# Reshaping a minibinder against an ACB domain-containing protein

The target, an ACB domain-containing protein or one domain of it: MSEEISAQLKNEFNETSELAKSLPIGVTNQEKLQLYAHFKQANEGDINTDRPGMMDFAGKAKWDEWNKLKGMSKQAAMEKYIQVYKDLKAKYVKD

The starting binder, 88 residues long: SYEELEELAEEIYDLITELMREAAQVDDPYLSEAVDRFFDEGAEFVEKVAEMFENGDEEKYEALKEQAEVLLESMEIALEEIQEKLNQ

Folding the sequences together gives this model.
């Protein structure tokens, strides 16, 4: 019936994406890839680009992580992105 | 040759992705940090190979090949340690 993402979820996702830009040193490449992949799935849906060649090592890793989320709805990706950020904040940002 | 270095880059990439997947199953900050460094080293290797090819510095081939082989050996040791912990 309703296919629209709530304004509340969209606002929280947008705020979370801004906060994620300032995560501190120590966040691993795997953790950054998880944020990236869910961000792309939330904004663009399923991956629609060609897999990069080996000479784009970081780009290939980003593509592979996004590709794993194929089929995830934009709403689910927003929810997962927010949860991934909260887990990272709890791990790396103390009071 | 460039193709040989490209094949080494593929091996490095495949092993790093396996390491990241398996290290996530082990709660060991030392191994997690090591795997993160391996990712950075792999990316650096690929960048150096691209520079060598663009500049025509074929004299650097043997050093880059050895760098890749050392990295692969280090990653294989780490994989064995992770797999040993997962089997306990």

The site includes the target's helical residues N29, Q30, L33, Q34, F57, K60, A61 and D64, and its loop residues T28, R51, M54 and M55. The binder faces it with two helices. From helix 1, Y13 lies against the target's M54, F57, K60 and A61, hydrogen bonding to D64 and the backbone of K60 and A61. From helix 2, F39, A43 and V46 meet target F57, while D36 and D40 hydrogen bond to target N29.

All structures and outcomes here come from computer prediction, with nothing measured in an assay. Each candidate changes the running best, initially the starting binder, and is compared with it.

## Candidate 1: G42S

G42S is predicted to strengthen binding. The glycine on helix 2 only grazes target F57, whereas serine rests against the ring. The binder's A50 and F53 also gain contact with target M55. Serine probably fills a small gap, and it suits a helix better than flexible glycine. This becomes the running best.

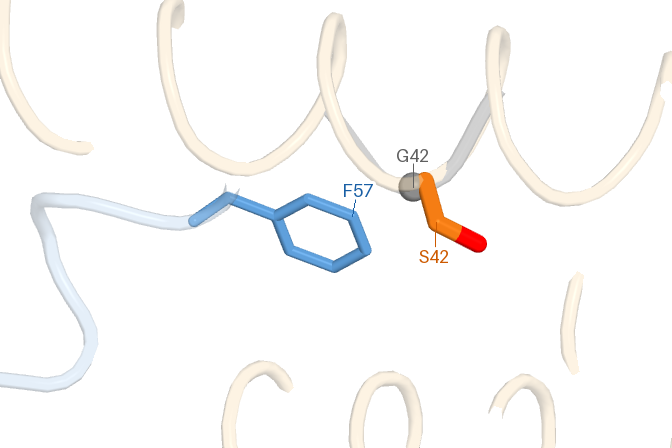
G42S beside target F57, with the old side chain gray, the new one orange and target residues blue. In every panel, a dashed line is a polar contact in that particular model; only those that persist from model to model count as bonds in the text.

## Candidate 2: Y13V

Y13V ranks far worse, and no reliable complex is predicted. Tyrosine spans the target's F57, K60 and A61, and hydrogen bonds to both the backbone and D64. Valine has neither the reach nor a polar group, so this lone change likely removes an anchor.

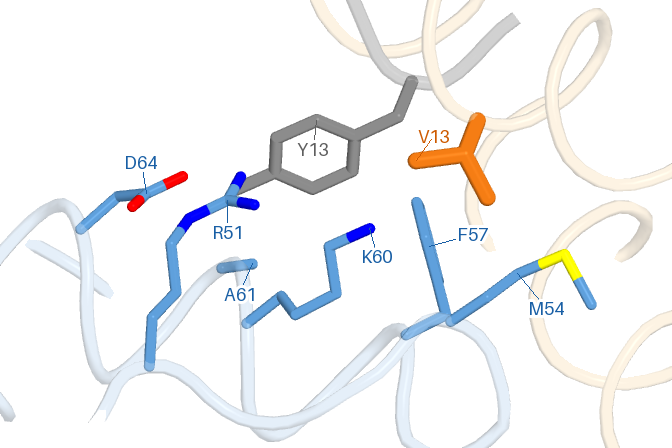
Y13V with target R51, M54, F57, K60, A61 and D64.

## Candidate 3: F39Q + V46F

F39Q + V46F is expected to be a much weaker binder, with no dependable placement on the target. Binder F39 covers target N29, F57 and A61, and V46 sits against target M55 and F57. Glutamine gives up an aromatic surface, while phenylalanine may overfill the valine's space. Either could be responsible.

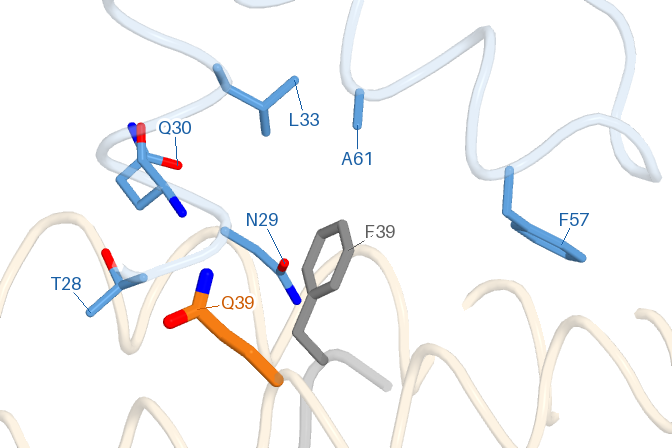
F39Q with target T28, N29, Q30, L33, F57 and A61.

## Candidate 4: E6R + E10K + F53Y

E6R + E10K + F53Y is predicted to weaken binding sharply, leaving the binder's position uncertain. Both helix 1 glutamates touch target M54, and binder F53 touches target M55. Reversing two charges near target K60 could create repulsion, though the hydroxyl added at 53 cannot be ruled out.

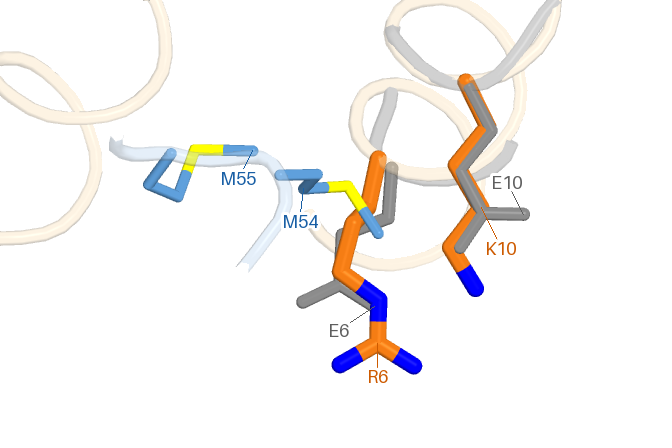
E10K and E6R laid onto the earlier design's pose, with target M54 and M55.

## Candidate 5: Y13F + F39M + A43M

Y13F + F39M + A43M ranks much worse and yields no trustworthy pose. All three original side chains contact target F57. Position 13 loses its hydroxyl, 39 loses its ring, and 43 grows considerably, so lost hydrogen bonding and disturbed packing are both plausible causes.

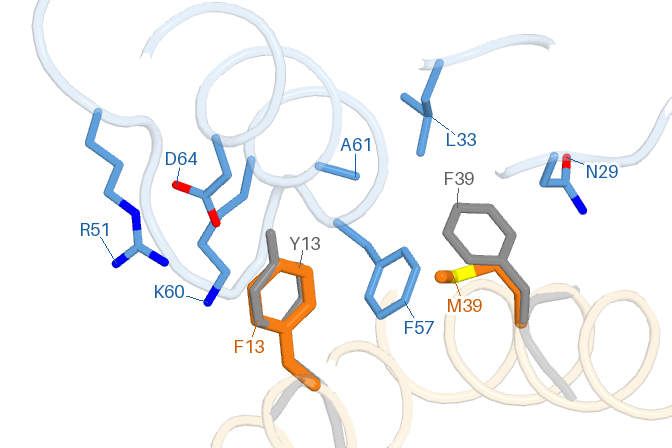
Y13F and F39M laid onto the earlier design's pose, with target N29, F57, K60, A61 and D64 among the residues drawn.

## Candidate 6: Y13F + V46M

With Y13F + V46M, predicted binding is far weaker and the docking is unresolved. Phenylalanine keeps the ring but cannot hydrogen bond to target D64. That hints that the hydroxyl matters, although the longer methionine might also crowd target M55 and F57.

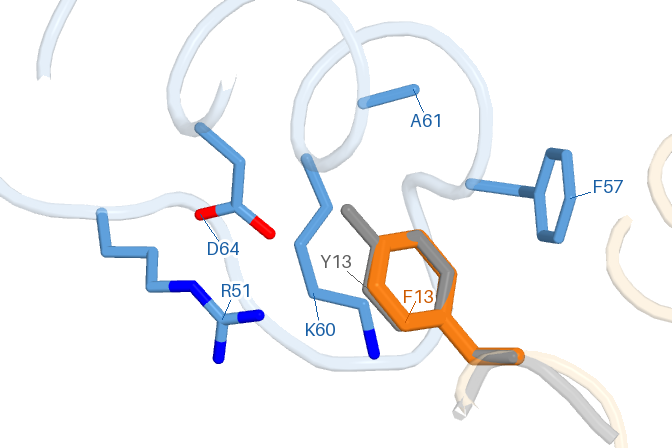
Y13F with target R51, F57, K60, A61 and D64.

## Candidate 7: E6L + Y13L + S42G

E6L + Y13L + S42G also ranks far worse, without a credible bound structure. It alters a contact with target M54, strips the tyrosine's ring and hydroxyl, and removes the serine beside target F57. Since the starting binder docks with G42, that reversion alone is an unlikely explanation. Losing Y13 is a stronger suspect.

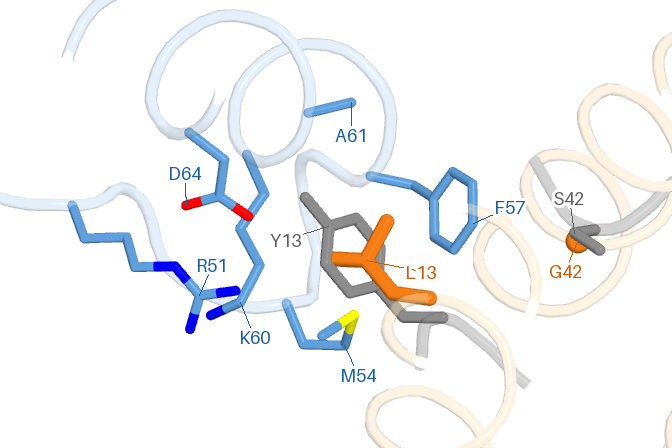
Y13L and S42G with target R51, M54, F57, K60, A61 and D64.

## Candidate 8: Y13V + V46Y

Y13V + V46Y is expected to bind much more weakly, and its orientation is unclear. A tyrosine beside target M55 and F57 does not make up for the one removed near target D64. Y13V causes a similar drop alone, so little can be learned about V46Y.

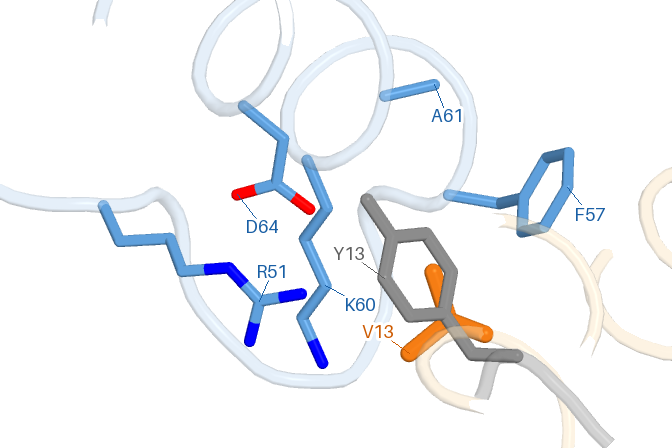
Y13V with target R51, F57, K60, A61 and D64.

## Candidate 9: A9F + I16F + A43V

A9F + I16F + A43V is predicted to weaken binding. Binder F9 reaches target M54, which alanine only brushes, and positions 16 and 43 stay on target F57. Elsewhere, binder M20 gains target L33, and binder F39 trades target A61 for A58. Binder E10 and A50 lose target M54 and M55, respectively. The combined bulk seems to shift the fit unfavorably.

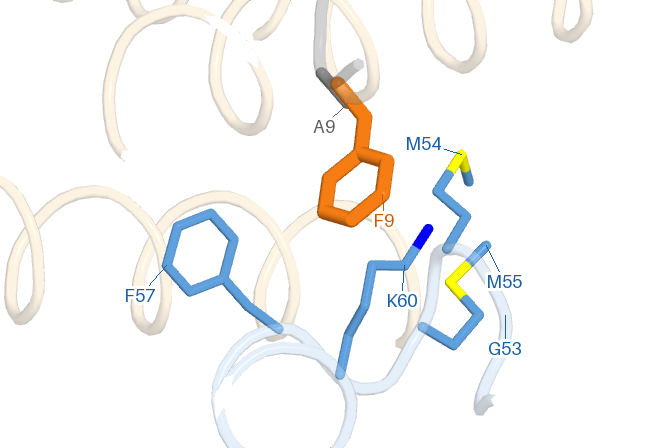
A9F with target G53, M54, M55, F57 and K60.

## Candidate 10: A9V + D57E

A9V + D57E is expected to be a stronger binder. Valine turns a glancing contact with target M54 into hydrophobic packing, with less bulk than phenylalanine. Binder position 57, in a loop, has no consistent target contact before or after. A9V is therefore the likelier contributor, though it is not tested alone. Both changes enter the running best.

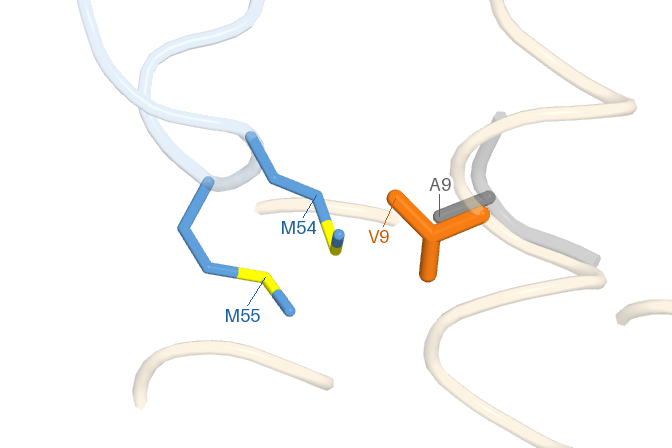
A9V with target M54 and M55.

## Candidate 11: I12V + A24Q + F53E

I12V + A24Q + F53E ranks better. On helix 1, alanine 24 makes no lasting contact, but glutamine reaches target Q30, lying against it and forming a hydrogen bond. Position 12 is away from the target in both designs, and F53E gives up most of its contact with target M55. The new pairing of amides plausibly explains the gain, and all three changes carry forward.

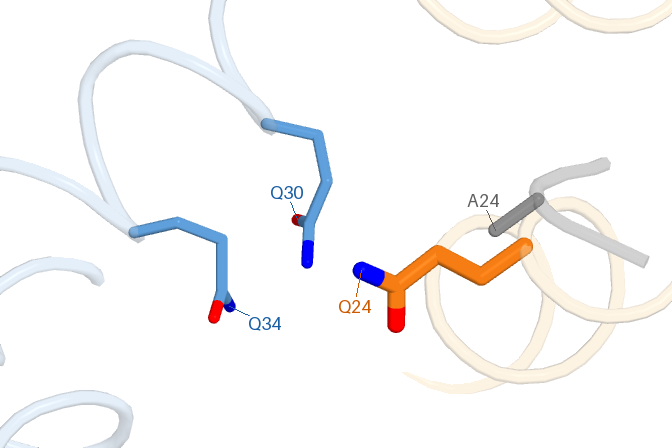
A24Q with target Q30 and Q34.

## Candidate 12: D36W + A50Q

D36W + A50Q is predicted to weaken binding greatly, with no convincing complex. Binder D36 nestles against target T28 and N29, hydrogen bonding to the side chain and backbone of N29. Bulky tryptophan cannot mimic that carboxylate. A50Q also puts a larger, polar group beside target M55, so the blame may be shared.

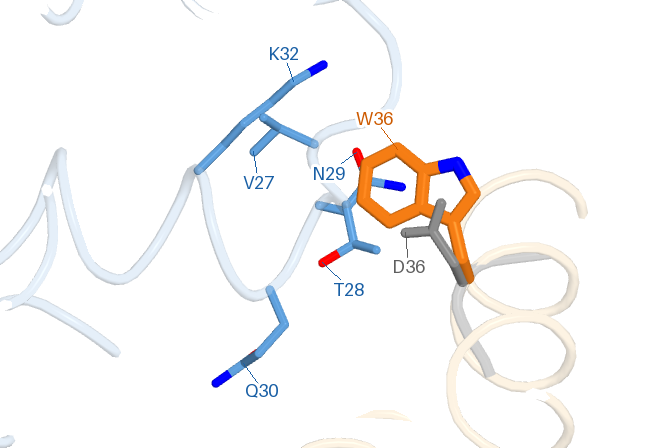
D36W laid onto the earlier design's pose, with target V27, T28, N29, Q30 and K32.

## Candidate 13: M20K + Q24M + V46F

M20K + Q24M + V46F ranks far worse, and the binder finds no well-defined position. Both contacts with target Q30 are altered: 20 becomes charged, and 24 loses its hydrogen-bonding amide. A ring at 46 may again crowd target M55 and F57. These effects cannot be separated.

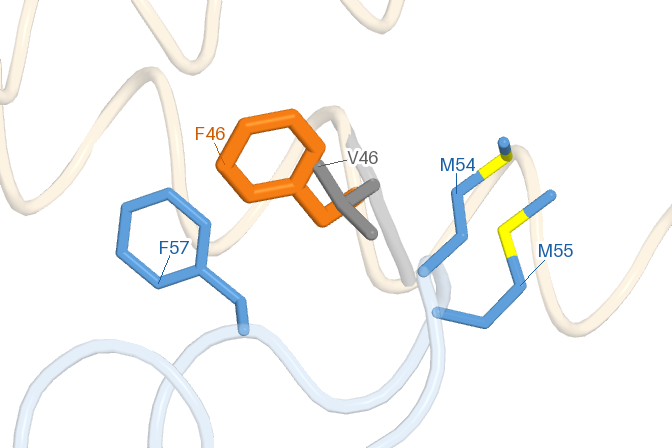
V46F laid onto the earlier design's pose, with target M54, M55 and F57.

## Candidate 14: F39Y

F39Y leaves predicted binding about the same. Tyrosine keeps the contacts with target N29, F57 and A61, loses the one with L33, and shows no new hydrogen bond. The shared ring appears to do the work. The running best keeps F39.

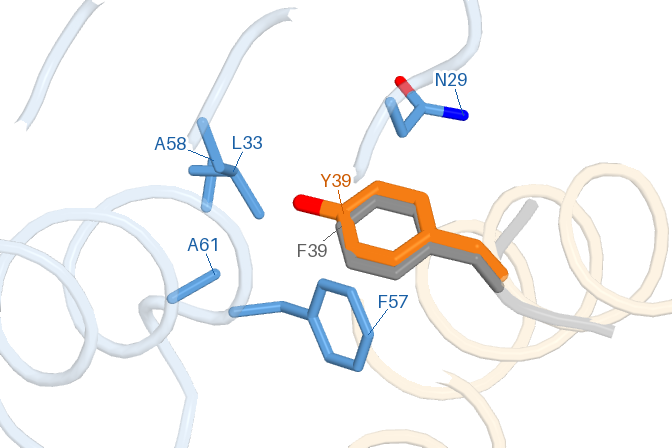
F39Y with target N29, L33, F57, A58 and A61.

## Candidate 15: E6G + F39L

E6G + F39L is expected to be a far weaker binder, lacking any reliable pose. Leucine is hydrophobic but may not cover target N29, L33, F57 and A61 as a flat ring does. Glycine also removes the side chain lying against target M54 and M55, and could loosen helix 1.

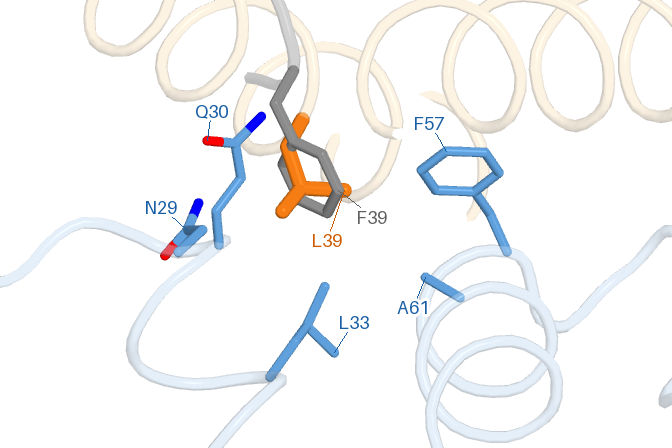
F39L with target N29, Q30, L33, F57 and A61.

## Candidate 16: D40S + S42I + V46Q

D40S + S42I + V46Q ranks much worse, with the docking again uncertain. Serine may be too short to keep the aspartate's hydrogen bond to target N29. Isoleucine adds bulk beside target F57, and glutamine brings polarity to the hydrophobic patch at target M55 and F57. Any of them could contribute.

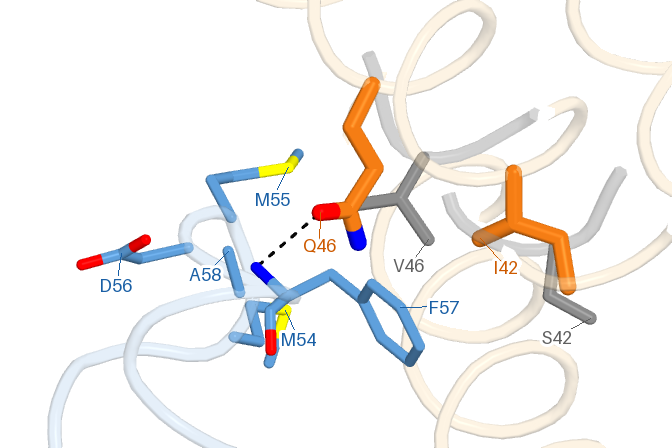
V46Q and S42I with target M54, M55, D56, F57 and A58.

## The final design

The overall best is candidate 11, carrying A9V + I12V + A24Q + G42S + F53E + D57E. It ranks far better than the start, and its interface is predicted with confidence.

Its sequence: SYEELEELVEEVYDLITELMREAQQVDDPYLSEAVDRFFDESAEFVEKVAEMEENGEEEKYEALKEQAEVLLESMEIALEEIQEKLNQ

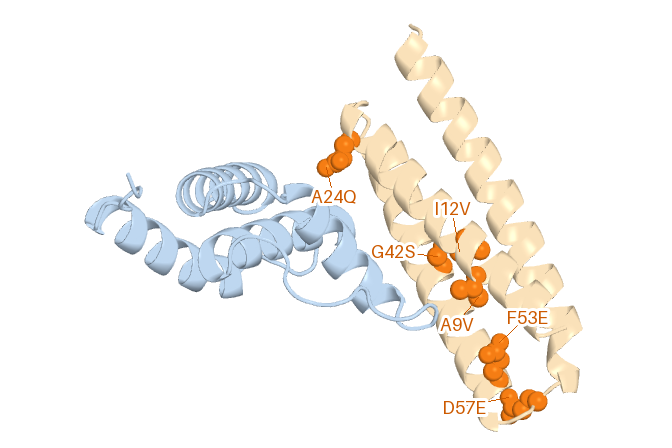
The final complex, with the target pale blue, the binder pale orange and side chains that differ from the start as orange spheres.

## What this target wants

The predictions favor a close fit around the target's F57, M54 and M55. On the binder, tyrosine at 13 has the clearest support, combining ring packing with hydrogen bonds to target D64 and the nearby backbone. Position 39 appears to want an aromatic ring, either phenylalanine or tyrosine. I16 and the compact S42, A43 and V46 complete the surround of target F57, while E6, V9, E10, V46, V49 and A50 line the target's methionines.

At the polar end, the favored design offers D36 and D40 to target N29, and M20 and a hydrogen-bonding Q24 to target Q30.

The predictions argue against shrinking Y13. More tentatively, because these changes come only in combinations, they disfavor losing the hydroxyl at 13 or the ring at 39, enlarging 43 or 46, replacing the aspartates at 36 and 40, and making 6 and 10 positive. Predicted gains come with modest additions that reach nearby target residues while leaving the anchors in place.